Interviewer: The target is copper-exporting P-type ATPase A from Bacteroidales, possibly just one domain of it: MKTRKLFLFAISLLLFGLTANAQEKKNGKQKKDVVTFTVNMTCDNCKKRIEKNVSWEKGVKDLRVDLEKKAVTITYNPQKTTKEKLKTTIEKLEYTCEIAE

The starting nanobody, numbered sequentially along its chain as the target is, reads: EVQLVESGGGLVQPGRSLTLSCAASGFTVRDYGMGWYRQAPGKQRELVAAIRLFSTYYADSVKGRFTISRDNAKNSIYLQMNSLRPEDTALYYCARLELGSPTSPADVWGQGTQVTVSS

In silico complex, binder last:
């Protein structure tokens, strides 16, 4: 077990730093993740509607909408939202929305 | 401590321009909706403009004349006010908005900066 081994080896209080090294970078730093969706948007109003609704979603840190490629790329805080919630936000606007990978 | 500090208010003649600035500390403006409110004498405080990532909002009374912007490097927002009118006279507040919509309630307020447009 990763965490238990690290605690066993770092039983001494001197080794709090080992938990930082092994703790998956959770030492006070929020990580960001990126997801790209393919969305059946067809026009500038569609793009703006997606931008407006996704921009205000909790956890969203950045957004890029490429109408030509029908791609919505979202940078987000995975501790505040998920790609599934972001997908749902877009689908509530009545667009089809699939992870583009 | 979370703070918003407005500046740039003053007395100007109708038709002139002003730029308001709001410096934020204790949080990152990019992570929040930010807005400008104003309160004229005898009136309720009203949302003038808001910004979140690519989304901007403007009250109908200021569309085409005011522009909200954000400078992430300076952790600040601005309100460019052009073609000022006497009815724009108000105390202008910078605010951090709760997420959900541009009309969401504010949860952090600045002290306000006075804009007076003398006819």
């Amino acid at each position: 077990m990763k965490t238990r081994k690290l605690f066993l080896f770092a039983i001494s209080l001197l080794l709090f730093g080992l938990t930082a090294n092994a703790q998956e970078k959770k030492n006070g730093k929020q990580k960001k993740d990126v997801v790209t969706f393919t969305v059946n948007m067809t026009c500038d109003n569609c793009k703006k509607r997606i931008e407006k609704n996704v921009s205000w979603e909790k956890g969203v840190k950045d957004l890029r909408v490429d109408l030509e490629k029908k791609a919505v790329t979202i940078t987000y805080n995975p501790q505040k939202t998920t790609k599934e919630k972001l997908k749902t936000t877009i689908e509530k606007l009545e667009y089809t929305c699939e992870i583009a990978e | 401590e979370v703070q918003l500090v407005e500046s740039g208010g003053g007395l100007v003649q109708p038709g002139r321009s002003l730029t308001l600035s709001c410096a934020a500390s204790g949080f990152t403006v990019r992570d929040y909706g930010m807005g400008w409110y104003r309160q004229a004498p005898g009136k309720q405080r009203e949302l003038v403009a808001a910004i979140r990532l690519f989304s901007t909002y403007y009250a109908d009374s200021v569309k085409g004349r005011f522009t909200i912007s954000r400078d992430n490097a300076k952790n600040s927002i601005y309100l460019q006010m052009n073609s000022l009118r006497p009815e724009d006279t108000a105390l202008y507040y910078c605010a951090r908005l709760e997420l959900g919509s541009p009309t969401s309630p504010a949860d952090v307020w600045g002290q306000g900066t006075q804009v007076t447009v003398s006819s």

Designer: All structures and binding effects here are computed predictions, not experimental findings.

Interviewer: Does the binder keep its affinity with asparagine in place of Phe54 and isoleucine in place of Pro102?

Designer: Yes, predicted affinity is about the same. These substitutions sit in the binding loops CDR2 and CDR3, respectively, but neither design is placed reliably on the target, so there are no contacts to compare. The starting design remains the parent sequence.

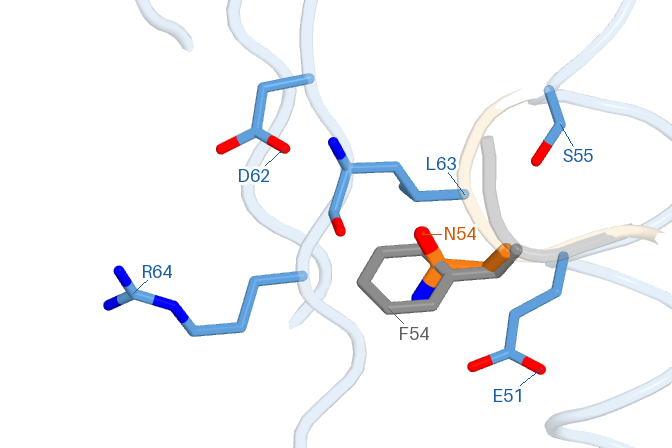
Asparagine in place of Phe54, with the old side chain gray, the new one orange, and target residues including Glu51, Ser55 and Leu63 blue. The close-ups each come from a single predicted structure, whose polar contacts are dashed; a bond that most other predictions lack is treated as absent in the text.

Interviewer: Do tyrosines in place of Phe54 and Leu97 give better affinity than the parent sequence has?

Designer: No, about equal affinity is predicted. Position 54 gains a hydroxyl and position 97, in CDR3, becomes aromatic, but the binding position remains uncertain. Neither substitution is kept.

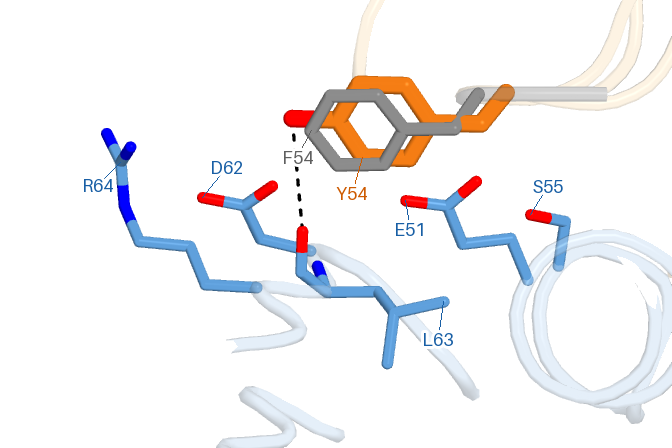
Tyrosine in place of Phe54, with target Glu51, Ser55 and Leu63.

Interviewer: What is your verdict on asparagine in place of Arg52 with leucine in place of Phe54: a help, a hindrance, or neither?

Designer: A predicted hindrance. CDR2 loses a positive charge and an aromatic ring together. Without a dependable model of the complex I can't blame either, and the parent sequence stays.

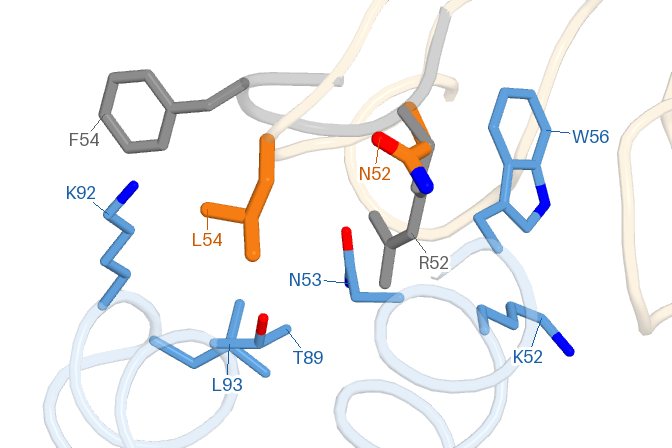
Asparagine in place of Arg52 and leucine in place of Phe54, with the old binder overlaid on the new pose beside target Lys52, Trp56 and Leu93.

Interviewer: What happens to binding with serine in place of Ala50 and isoleucine in place of Gly100?

Designer: It is predicted to deteriorate, so both are dropped. CDR2 gains a hydroxyl, and a flexible CDR3 glycine becomes bulky and branched. No trustworthy contacts explain the decline.

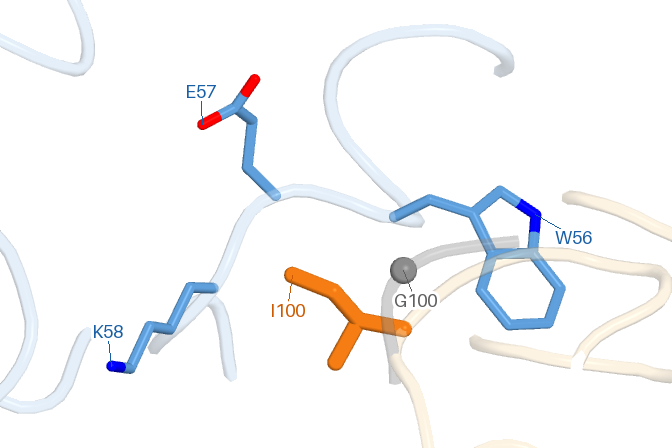
Isoleucine in place of Gly100, with the old binder overlaid on the new pose beside target Trp56, Glu57 and Lys58.

Interviewer: Do tryptophan in place of Gly33 and methionine in place of Phe54 leave affinity intact?

Designer: No, computed affinity drops. This candidate adds a large ring to CDR1 and a flexible side chain to CDR2, but where it sits is unresolved, and so is the cause. It is set aside.

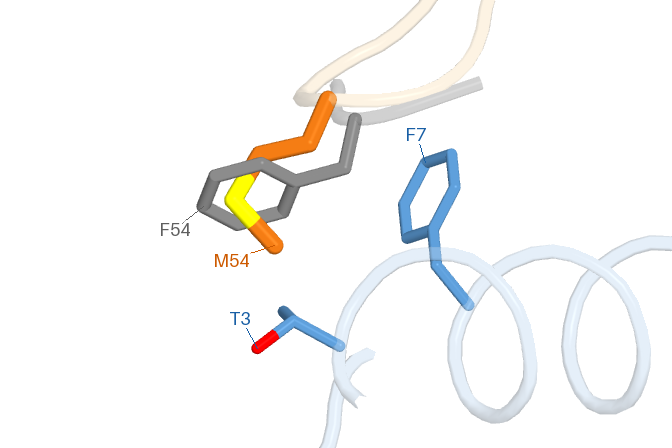
Methionine in place of Phe54, with the old binder overlaid on the new pose beside target Thr3 and Phe7.

Interviewer: Do arginine in place of Glu98 and glutamate in place of Leu99 improve on the affinity of the parent sequence?

Designer: Yes, predicted affinity is better, and the binder now settles into a credible position. In CDR3, Glu99 lies against target Lys58, hydrogen-bonds to the backbone of target Gly59 and forms a salt bridge with target Lys80. An acid plausibly suits those lysines better than leucine does. Binder Arg98 makes no consistent contact, though it may contribute indirectly. Both substitutions enter the parent sequence.

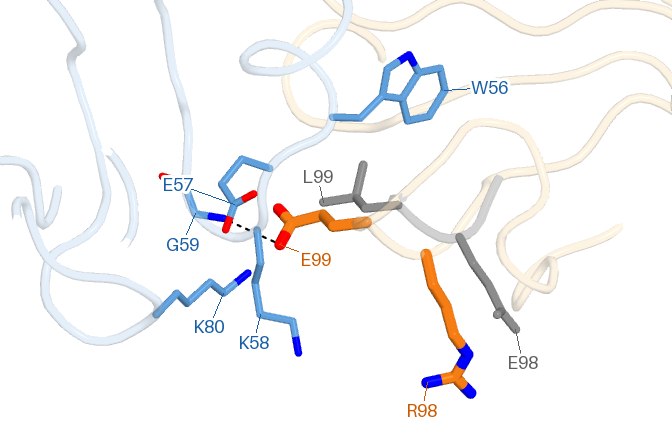
Arginine in place of Glu98 and glutamate in place of Leu99, with target Lys58, Gly59 and Lys80.

Interviewer: Is glutamate in place of Phe54, with methionine in place of the binder's Ser55, a help, a hindrance, or neither?

Designer: A major hindrance in the prediction. In the parent sequence, Phe54 rests against target Glu51 and Leu63, and its backbone hydrogen-bonds to target Ser55. The binder's own Ser55 touches target Lys52 and Trp56, hydrogen-bonding to the latter. The candidate has no reliable placement and is discarded. Repulsion from Glu51 or crowding by methionine could be responsible.

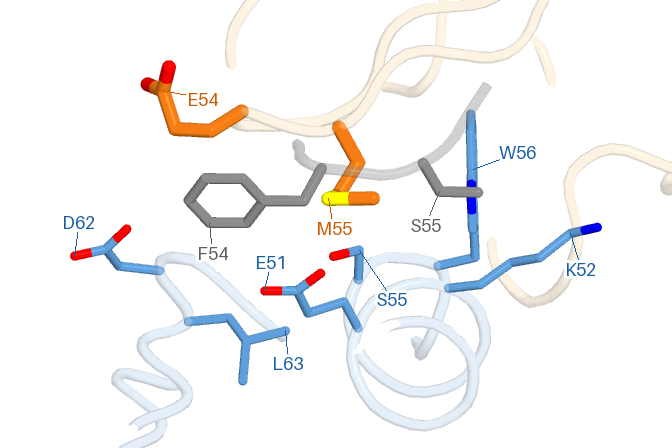
Glutamate in place of Phe54 and methionine in place of binder Ser55, with target Glu51, Lys52, Trp56 and Leu63.

Interviewer: What happens when the binder carries alanine in place of Ser55 and isoleucine in place of Leu97?

Designer: Binding is expected to improve. Ala55 still meets target Lys52 but gives up serine's contact and hydrogen bond with target Trp56. Ile97 lies against Trp56, as leucine did. Perhaps that hydrogen bond is worth little, or isoleucine fits the ring better, but the contacts don't settle it. Both are carried forward.

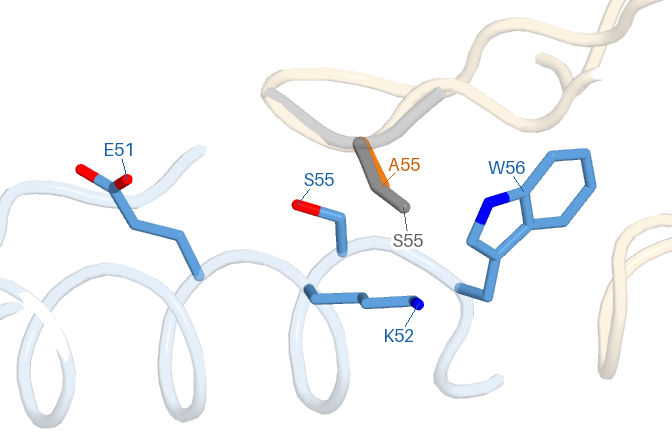
Alanine in place of binder Ser55, with target Lys52 and Trp56.

Interviewer: Does tyrosine in place of Ser101 leave affinity intact?

Designer: No, modelled affinity drops. Either residue at this CDR3 position only grazes target Trp56, but contacts shift elsewhere. Binder Ala55 gains contact with Trp56, while binder Arg52, Ile97 and Glu99 lose their packing against target Ser55, Trp56 and Lys58, respectively. The large ring seems to disturb the wider fit, and Ser101 stays.

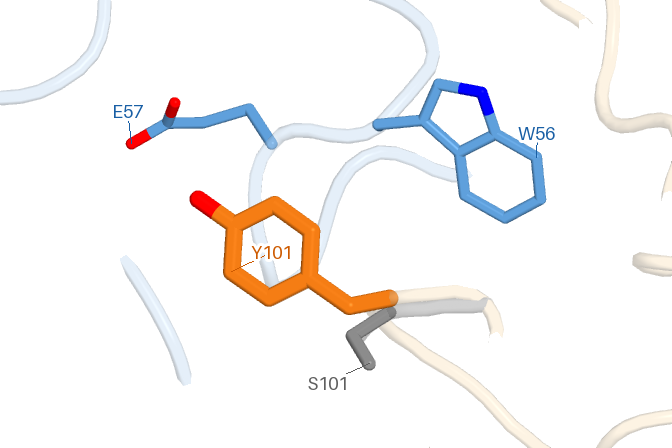
Tyrosine in place of Ser101, with the old binder overlaid on the new pose beside target Trp56 and Glu57.

Interviewer: Do glycine in place of Ala55 and leucine in place of Glu99 give better affinity than the parent sequence has?

Designer: No, far poorer predicted affinity, and the complex becomes uncertain. Leucine cannot reproduce glutamate's bonds to target Gly59 and Lys80, while glycine removes the methyl group beside target Lys52 and may loosen CDR2. Either could matter, and neither is kept.

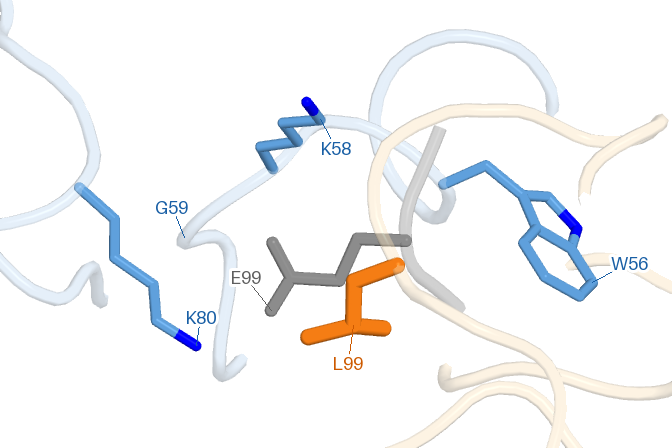
Leucine in place of Glu99, overlaid on the earlier pose beside target Lys58, Gly59 and Lys80.

Interviewer: How would you judge threonine in place of Ser101: a help, a hindrance, or neither?

Designer: A hindrance to predicted binding. Threonine adds just a methyl group and, like serine, only brushes target Trp56. The contacts don't explain the loss. Serine is retained.

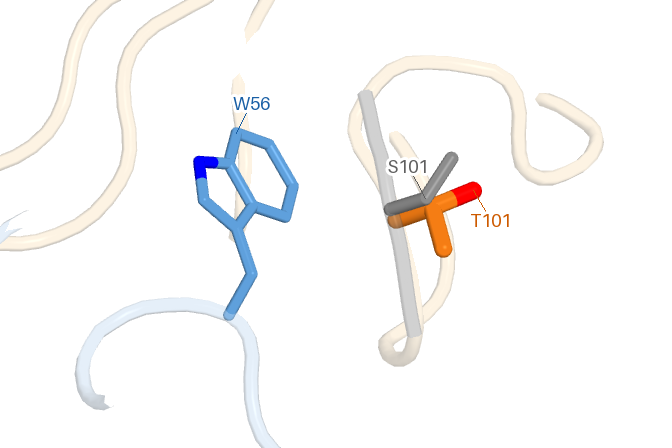
Threonine in place of Ser101, with target Trp56.

Interviewer: What happens to binding with leucine in place of Phe54, on its own?

Designer: It is predicted to improve greatly, and this candidate becomes the parent sequence. Leu54 keeps the packing against target Glu51 and Leu63 and the backbone hydrogen bond to target Ser55. With the partners unchanged, I infer that a smaller, branched hydrophobic group fits better than a flat ring. The earlier candidate with this leucine also lost Arg52 and lacked the substitutions adopted since, which may have hidden the benefit.

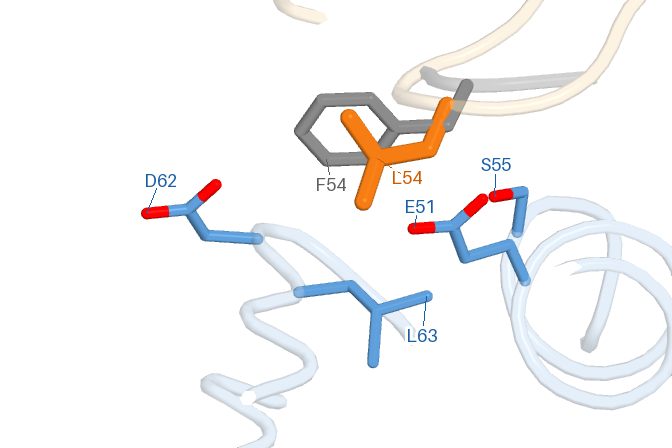
Leucine in place of Phe54, with target Glu51, Ser55 and Leu63.

Interviewer: Is affinity preserved with lysine in place of Ala55 and valine in place of Ser101?

Designer: No, computed affinity drops sharply, and the binder no longer has a clear position. Ala55 sits against target Lys52, so a long, positive side chain could bring crowding and repulsion. Valine, branched like threonine, may add a cost at the edge of target Trp56. The parent sequence stands.

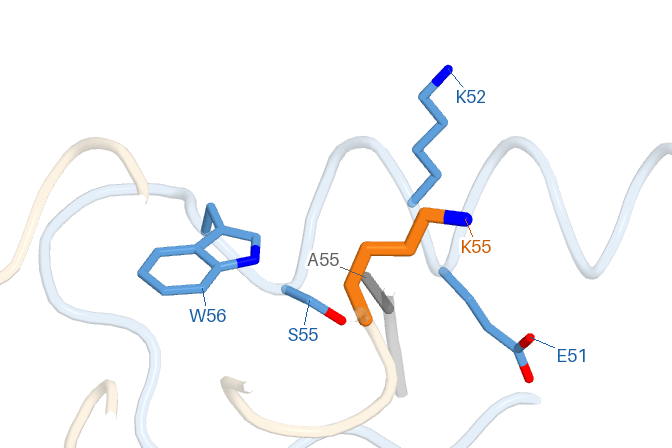
Lysine in place of Ala55, with target Glu51, Lys52 and Trp56.

Interviewer: Does alanine in place of Leu54 give better affinity than the parent sequence has?

Designer: No, poorer affinity is predicted. Alanine still touches target Glu51, but loses the contact with target Leu63 and the backbone hydrogen bond to target Ser55. It appears too short to span this patch, so leucine stays.

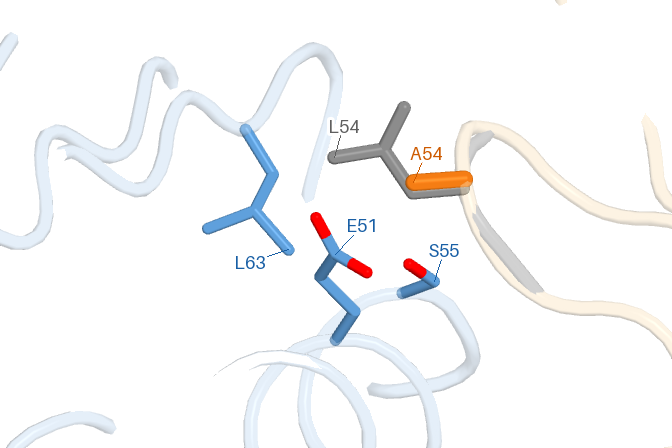
Alanine in place of Leu54, with target Glu51, Ser55 and Leu63.

Interviewer: Is serine in place of Arg30 a help, a hindrance, or neither?

Designer: Neither, really, according to the prediction. Arg30 in CDR1 forms a salt bridge with target Asp62, whereas serine makes no lasting contact. That bridge seems to add little, as often happens when water competes for the charges. The parent sequence keeps arginine.

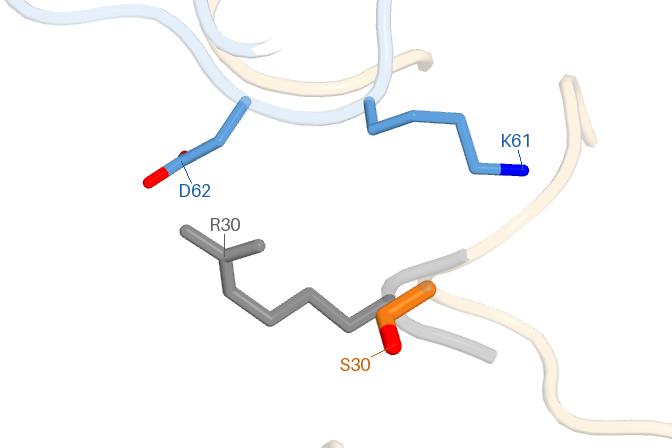
Serine in place of Arg30, with target Lys61 and Asp62.

Interviewer: What happens when the binder carries isoleucine in place of Pro102, alone?

Designer: Binding is expected to deteriorate, so proline stays. Both residues lie against target Trp56, but proline's rigid ring may help shape CDR3. This substitution appeared in a neutral pair earlier, when there was perhaps no settled interface to disturb.

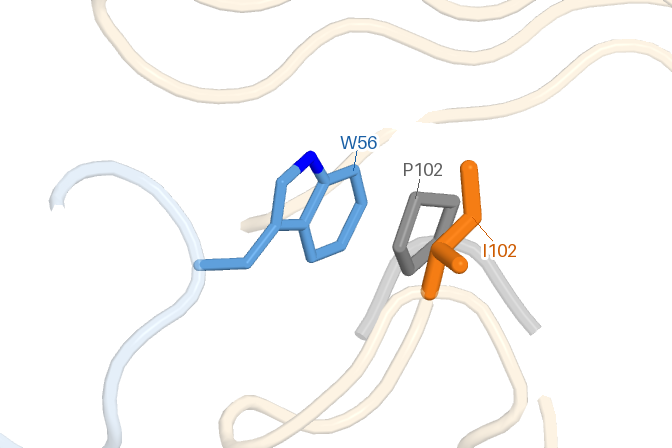
Isoleucine in place of Pro102, with target Trp56.

Interviewer: Do tyrosine in place of Leu53 and phenylalanine in place of Ile97 leave affinity intact?

Designer: No, predicted affinity falls steeply, with no convincing placement left. Leu53 in CDR2 nestles against target Ser55, Lys61 and Asp62, and Ile97 against target Trp56. An aromatic ring may be too bulky at either site, though the pair can't tell us which. Both are dropped.

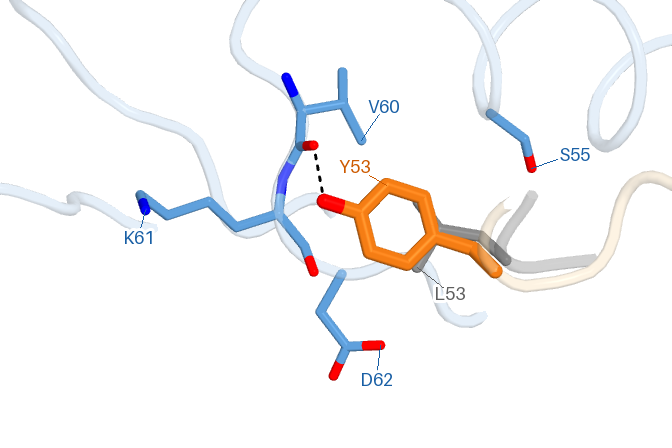
Tyrosine in place of Leu53, with target Ser55, Lys61 and Asp62.

Interviewer: Do proline in place of Leu54 and glycine in place of Glu99 give better affinity than the parent sequence has?

Designer: No, modelled affinity is far poorer, and the binding position is again uncertain. Proline could distort the backbone that hydrogen-bonds to target Ser55, and glycine has no side chain to reach target Lys58 and Lys80. The effects can't be separated, and neither substitution is adopted.

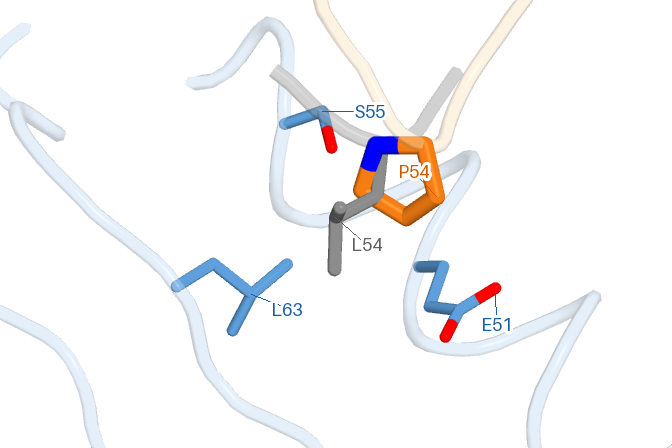
Proline in place of Leu54, overlaid on the earlier pose beside target Glu51, Ser55 and Leu63.

Interviewer: Which design comes out best overall?

Designer: The one with leucine in place of Phe54, alanine in place of Ser55, isoleucine in place of Leu97, arginine in place of Glu98 and glutamate in place of Leu99. It is predicted to bind far better than the starting design, with moderate confidence in its interface.

Its sequence is: EVQLVESGGGLVQPGRSLTLSCAASGFTVRDYGMGWYRQAPGKQRELVAAIRLLATYYADSVKGRFTISRDNAKNSIYLQMNSLRPEDTALYYCARIREGSPTSPADVWGQGTQVTVSS

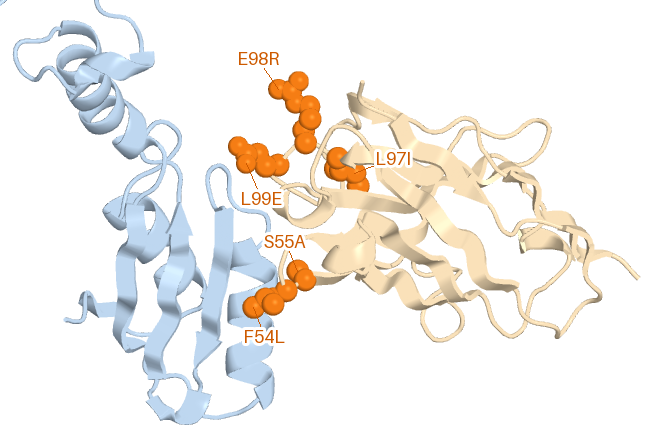
The whole final complex, with the target pale blue, the binder pale orange and the side chains that differ from the start as orange spheres.

Interviewer: What does this target want from a binder?

Designer: The predictions favor CDR2 and CDR3 gathering around target Trp56 and its neighbours. Binder Ala50, Arg52, Ile97 and Pro102 all lie against that tryptophan, and Gly100 hydrogen-bonds to it backbone to backbone. Arg52 also bonds to the backbone of target Val60.

In CDR2, the clearest preference is a medium-sized aliphatic side chain at 54, reaching target Glu51 and Leu63, where leucine beats both phenylalanine and alanine. Paired substitutions suggest, less firmly, keeping leucine at 53 and a small alanine at 55.

In CDR3, the predictions favor serine at 101 and proline at 102. Paired substitutions also point to an aliphatic residue at 97 and glutamate at 99, facing target Lys58 and Lys80. The salt bridge from binder Arg30 appears dispensable.

They argue against enlarging residue 101 and, more tentatively, against an acid or proline at 54, long side chains or glycine at 55, aromatic rings at 53 and 97 together, and losing the negative charge at 99.